Editing a minibinder against phosphopantetheine adenylyltransferase

The target is phosphopantetheine adenylyltransferase: MPKAVYPGTFDPVHKGHVDIATRAAGVFDELIVAVYQTPPTKSLTFTTEQRLELFTEAVTDVPNIRVVPFTGLAPTFARENGAEFILRGLRAGFDFELEFEMALMWRNIAPDIDVVCMMSSLEHQFVYSSRIKEVAQLGANIDNLVPSNVAAALHEKYGP

The starting binder is: MKVEREEIGNEIAYIVRYPLSKDAPPDDPGGKIIVFVPKKASKERIELAEELGEKFKEKLEELYQ

Folding the sequences together gives this model.
């Protein structure tokens, strides 16, 4: 099977991201987790280096995953790295037409790159990095939503 | 589970639909894996997209055993 790119901000990575990445790595020969250095959003909690380290540690037991930084457009990065596919995460509530519209956008940018959309497993369907940060700031226990290293990083940042 | 094929616009979508858990309730909206490929792509590229759908289906079947 070919190589795929899984682009995202991952600020921070959560169990939904790891689940998608791990399942995809079981099908593709290589999965490149591509971390946006300067995402279009302006609000980052963790540095690029922290986001790379957190994801790399979370998938250390999956040998065909590489976690790397990138800038610019995900389809351009995929083409430049010899990947034939881009992986997108889906959430409950997304409809097929919305995902098709997104795939068409990327088709215009890199017509030789195909999109694979994939949902996480059940227990990770409603996990959002922004919601995790919000409830962690308010003192909620988030250990079941994120890898253990991410839980530690959030505790260091927000306390108990 | 099966790999379903749908055409929309200039694309083929190969879709795997699955229950979100082994014992999902009747109102489970279900999960999806979707592989998009252009209708006008080479035969080989289209067959690869279908093969990806089949491999993802197989991985899901293993998880649900």
């Amino acid at each position: 099977m070919p190589k795929a790119v899984y682009p995202g901000t991952f600020d921070p990575v959560h169990k939904g991201h790891v689940d998608i990445a791990t399942r995809a790595a079981g099908v593709f020969d290589e999965l490149i987790v591509a971390v946006y250095q300067t995402p279009p959003t302006k609000s980052l909690t963790f540095t690029t280096e922290q986001r790379l380290e957190l994801f790399t540690e979370a998938v250390t037991d999956v040998p065909n995953i590489r976690v790397v930084p990138f800038t610019g457009l995900a389809p351009t990065f995929a083409r430049e790295n010899g990947a034939e596919f881009i992986l997108r995460g889906l959430r409950a509530g997304f409809d097929f037409e919305l995902e098709f519209e997104m795939a068409l956008m990327w088709r215009n940018i890199a017509p030789d790159i195909d999109v694979v959309c994939m949902m996480s497993s059940l227990e990770h369907q409603f996990v959002y990095s922004s919601r995790i940060k919000e409830v962690a700031q308010l003192g909620a226990n988030i250990d079941n939503l994120v890898p253990s290293n991410v839980a530690a990083a959030l505790h260091e940042k927000y306390g108990p | 589970m099966k790999v379903e094929r749908e055409e929309i616009g200039n694309e083929i979508a190969y879709i795997v639909r699955y229950p979100l858990s082994k014992d999902a309730p009747p109102d489970d909206p279900g999960g999806k894996i979707i592989v998009f490929v252009p209708k006008k792509a080479s035969k080989e590229r289209i067959e690869l997209a279908e093969e990806l759908g089949e491999k993802f289906k197989e991985k899901l079947e293993e998880l649900y055993q």

Every structure and binding verdict here is a computed prediction, with no experiment behind it.

1. Would you expect Ile15Ala/Arg45Tyr/Leu60Pro to loosen the starting binder's hold? Yes, the predicted hold loosens greatly, and no reliable pose emerges. Binder Arg45 originally forms a salt bridge with target Asp114 and a hydrogen bond to the target's Pro111 backbone. Tyrosine removes that charge, alanine shrinks a second-strand side chain, and proline may disrupt the helix. Any could be responsible. The starting design remains the baseline, the best design so far.

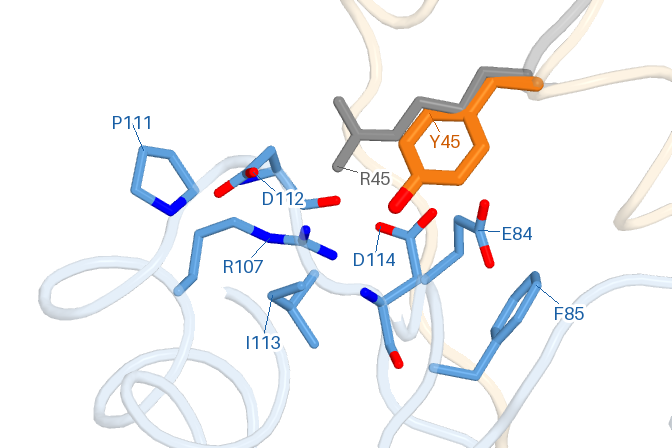
Arg45Tyr is laid onto the earlier pose, with the old side chain gray, the new one orange, and target residues including Pro111 and Asp114 blue. Each close-up shows one of several predicted models, with close polar atoms joined by dashes; the text goes by what most predictions agree on, which may be fewer bonds.

2. How would you describe the impact of Leu63Pro on binding? Negligible, the prediction suggests. Binder Leu63 only grazes target Arg23, and proline makes no lasting contact. So near the end of the chain, it probably has little helix to disturb. The baseline stands.

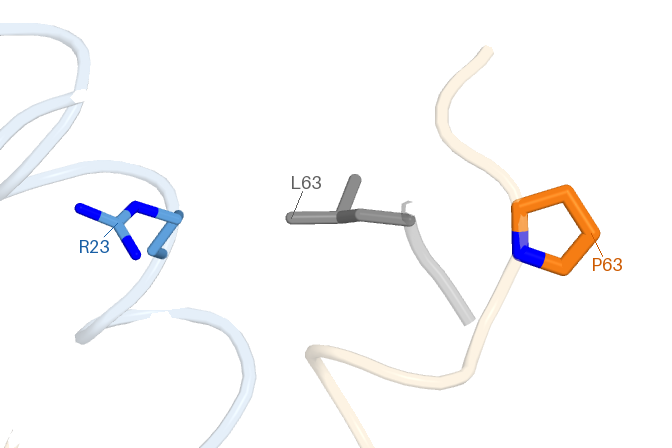
Leu63Pro is shown with target Arg23.

3. Does the Ile34Phe/Val35Trp/Val37Asn mutant show enhanced affinity over the baseline? No, predicted affinity is sharply diminished, and the binder cannot be placed with confidence. All three edits lie in its third strand, where Ile34 pairs with the backbone of target Cys117 and Val35 rests on target Val116. Bulkier side chains may obstruct this pairing, though no single edit can be blamed. None is kept.

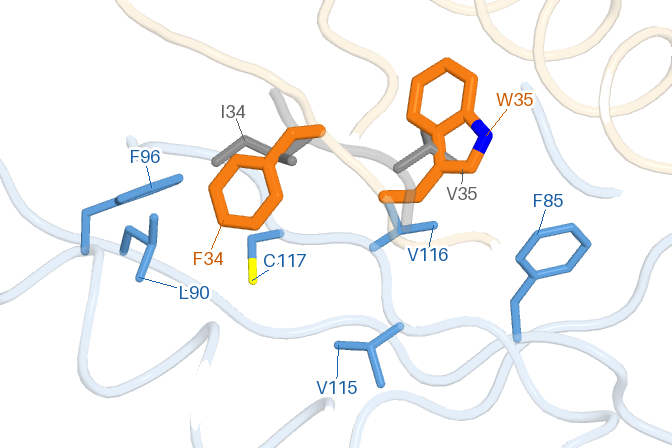
Ile34Phe/Val35Trp is shown with target Phe96, Val116 and Cys117.

4. Does Leu63Glu make this a better or a worse binder? A better one, by prediction. A glancing contact at the helix end becomes a salt bridge with target Arg23, and binder Phe56 and Leu60 also settle against that arginine. Either the charge pairing or the neighbouring packing may contribute. This mutant becomes the baseline.

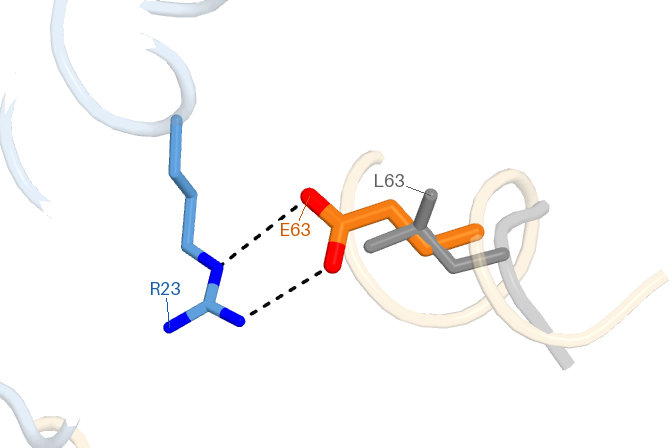
Leu63Glu is shown with target Arg23.

5. What's the verdict on Lys55Arg? Neutral, with modelled binding about unchanged. This helix position keeps its charge and its contact with target Met1, and now reaches target Val27. Binder Glu51 and Leu52 lose their packing against that methionine, perhaps cancelling the gain. The baseline stays.

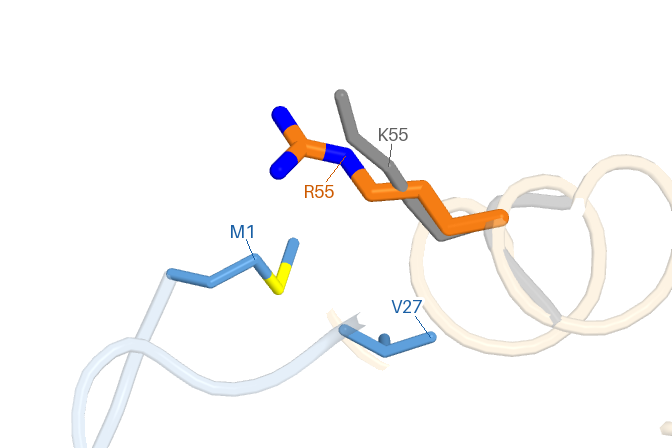
Lys55Arg is shown with target Met1 and Val27.

6. Would you expect Ser21Asn to loosen the binder's hold? No, the computed hold is much the same. Asparagine in this loop lies against target Leu122, which serine only brushes. A polar amide probably gains little from a hydrocarbon neighbour, and the edit is dropped.

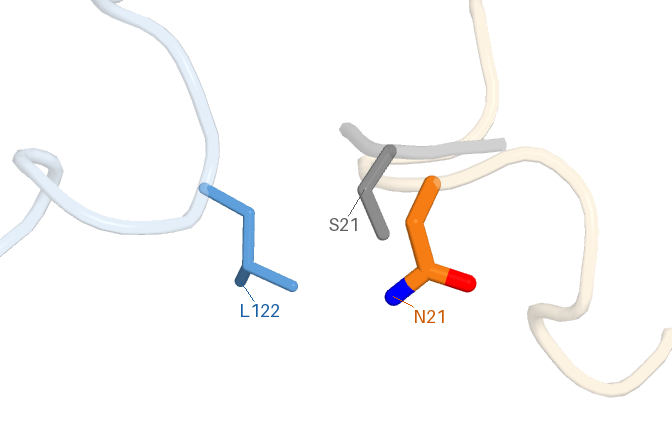
Ser21Asn is shown with target Leu122.

7. How would you describe the impact of Lys32Arg/Ile34Thr/Lys55Arg? Positive, according to the prediction. In the third strand, binder Arg32 keeps its backbone pairing with target Met119 and adds a salt bridge to the target's Glu99, a hydrogen bond to its Phe94 backbone, and packing against its Phe96 and Met119. Binder Thr34 trades contact with target Phe96 for a hydrogen bond to the same glutamate, while binder Ile15 now meets that ring. Since Lys55Arg is neutral alone, the gain probably comes from one or both strand edits. All three enter the baseline.

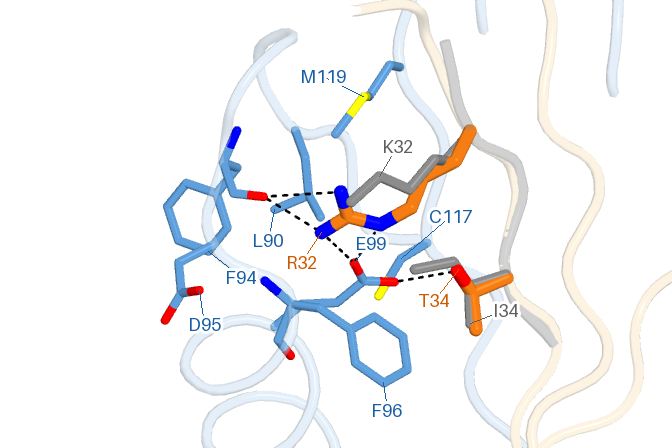
Lys32Arg/Ile34Thr is shown with target Phe94, Phe96, Glu99 and Met119.

8. Does the Arg32Tyr mutant show enhanced affinity over the baseline? No, its predicted affinity is diminished. Tyrosine leans on target Leu90 but gives up arginine's links to target Phe94, Phe96, Glu99 and Met119, including the backbone pairing. A rigid, neutral ring seems a poor substitute for a flexible, positive side chain here. Binder Arg32 stays.

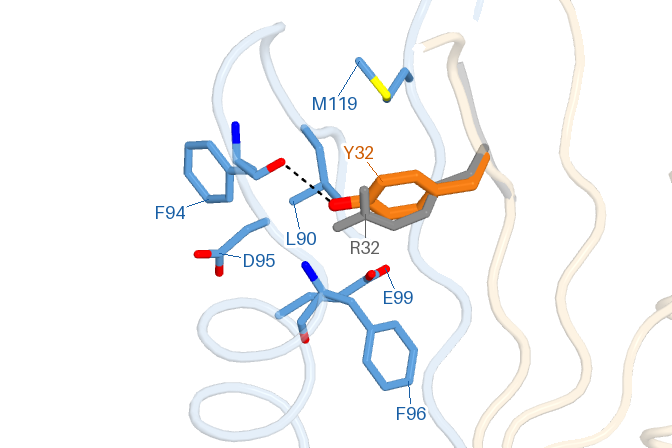
Arg32Tyr is shown with target Leu90, Phe94, Glu99 and Met119.

9. Could you judge whether Glu63Trp makes a better or a worse binder? Neither; it is predicted to stay comparable. Tryptophan loses the salt bridge and only skims target Arg23, while binder Lys59 gains contact with target Gly26. The bridge therefore looks dispensable, and the contacts do not fully explain this position's preferences. The baseline keeps Glu63.

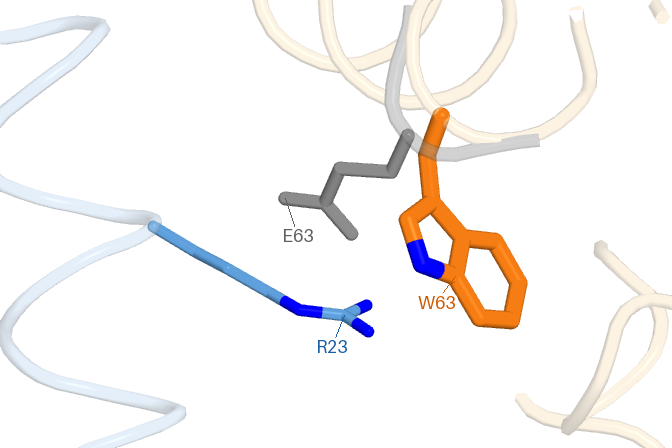
Glu63Trp is shown with target Arg23.

10. What's the verdict on Val35Trp alone? Unfavourable, with weaker predicted binding. Tryptophan still sits against target Val116, but backbone hydrogen bonds vanish on either side, between binder Arg32 and target Met119 and between binder Phe36 and target Val115. The large ring probably wedges the strands apart, outweighing new packing elsewhere. Valine is retained.

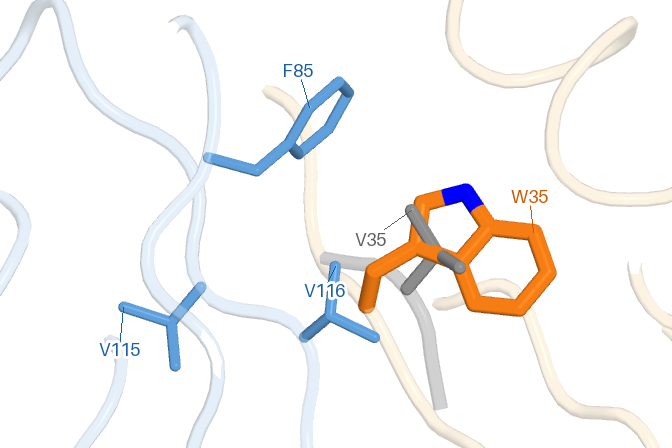
Val35Trp is shown with target Phe85, Val115 and Val116.

11. Would you expect Ile33Thr to loosen the hold? No, the modelled hold is essentially unchanged. Isoleucine in this third-strand position presses against target Met118, whereas the smaller threonine makes only faint contact with target Val116 through Met119. That packing apparently matters little. The baseline keeps isoleucine.

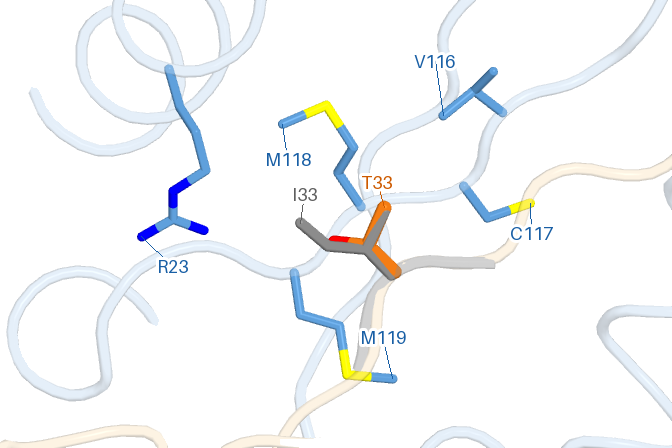
Ile33Thr is shown with target Arg23 and Val116 through Met119.

12. How would you describe the impact of Phe56Tyr on binding? Negative, the prediction indicates. From the binder's helix, Phe56 nestles among target Arg23, Val27, Phe28, Val116 and Met118. The mutant adopts a different pose, with its tyrosine against target Phe96, Phe100 and Cys117. The original, largely nonpolar pocket may not tolerate a buried hydroxyl. Phenylalanine stays.

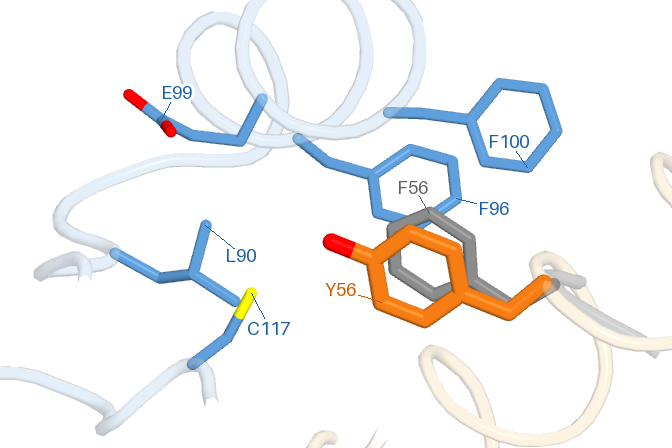
Phe56Tyr is shown with target Phe96, Phe100 and Cys117, with the old binder laid onto the new pose.

13. Does the Phe36Tyr mutant show enhanced affinity over the baseline? Yes, predicted affinity is enhanced. This third-strand residue keeps its packing against target Glu99, Phe100 and Ala103 and its backbone pairing with target Val115. It loses contact with target Phe96 and Arg107 but gains a hydrogen bond to the glutamate. The added hydroxyl probably helps because it has an acceptor within reach. This mutant becomes the baseline.

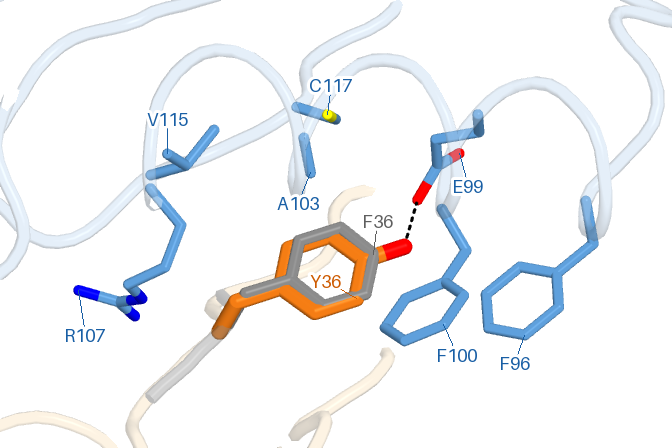
Phe36Tyr is shown with target Glu99, Phe100, Ala103 and Val115.

14. Does Pro38Trp turn this into a better or a worse binder? A worse one, as modelled. At the end of the third strand, tryptophan keeps proline's contact with target Arg107 and adds target Pro111. Farther back, however, binder Arg32 loses its hydrogen bonds to target Phe94 and Met119, suggesting that the bulk shifts the strand. Proline stays.

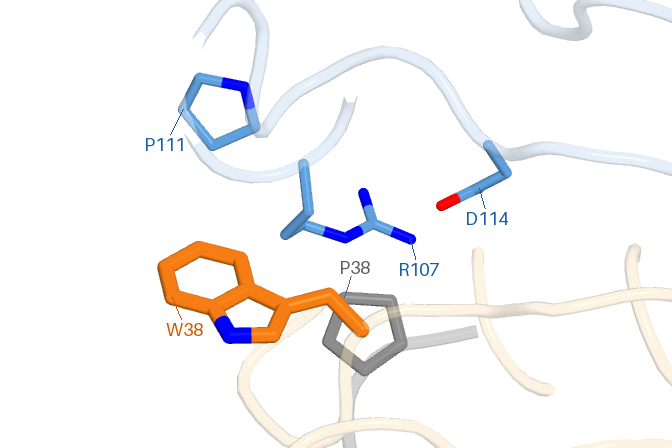
Pro38Trp is shown with target Arg107, Pro111 and Asp114.

15. What's the verdict on Gly9Met/Thr34Ile/Arg45Asn? Unfavourable, with far weaker predicted binding. Met9 in a binder loop reaches target Leu104, while binder Ile34 regains target Phe96 but forfeits the hydrogen bond to target Glu99. In the binder's helix, Asn45 loses arginine's contacts, including the salt bridge to target Asp114. The lost polar links are plausible causes, but the edits cannot be separated. None is kept.

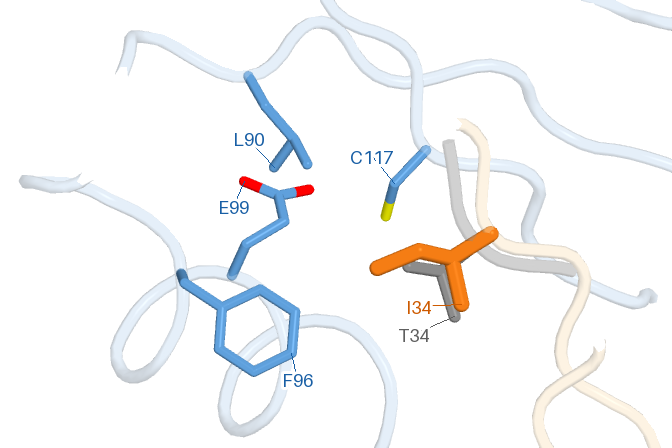
Thr34Ile is shown with target Phe96, Glu99 and Cys117.

16. Would you expect Glu11Ala/Pro38Thr/Phe56Asp to loosen the hold? Yes, the predicted hold loosens drastically, leaving no dependable pose. Alanine cannot keep the salt bridge from the binder's second strand to target Arg107, and threonine replaces the proline resting on that arginine. Aspartate brings a charge to the position that fills the nonpolar pocket, which is probably costly, though its share is unknown. The baseline stands.

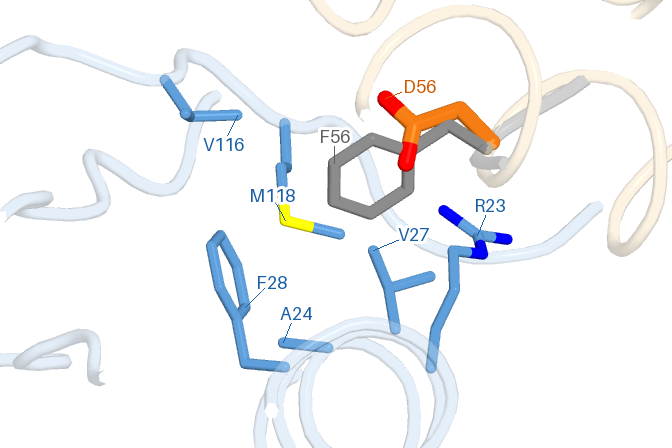
Phe56Asp is laid onto the earlier pose, beside target Val27, Phe28, Val116 and Met118.

The best design is mutant 13, which carries Lys32Arg/Ile34Thr/Phe36Tyr/Lys55Arg/Leu63Glu. Its interface is confidently modelled, and it is predicted to bind far better than the start.

Its sequence is: MKVEREEIGNEIAYIVRYPLSKDAPPDDPGGRITVYVPKKASKERIELAEELGERFKEKLEEEYQ

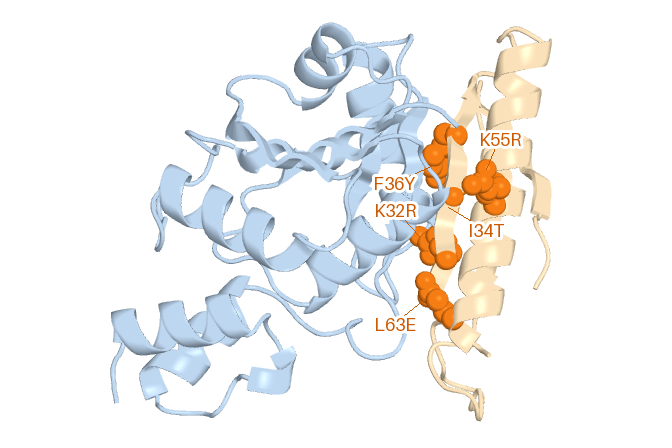
The final complex shows the target in pale blue and the binder in pale orange, with side chains that differ from the start as orange spheres.

For this target, the predictions favour a binder strand whose positions 32, 34 and 36 pair with the backbone of target Met119, Cys117 and Val115. Arginine, threonine and tyrosine at those positions all engage target Glu99, although threonine's benefit is never isolated. Compact residues suit binder positions 35 and 38, where tryptophan costs backbone hydrogen bonds.

On the binder's helix, the predictions favour phenylalanine at 56, in the pocket around target Val27, Phe28 and Met118. The salt bridges from binder Arg45 to target Asp114 and from binder Glu11 to target Arg107 look worth keeping, on evidence from combined edits only. Glutamate improves on leucine at binder position 63, though tryptophan does about as well, and positions 21, 33 and 55 tolerate the modest swaps tried. Avoid tyrosine at binder position 32, a hydroxyl or probably a charge at 56, and bulk that crowds the paired strands.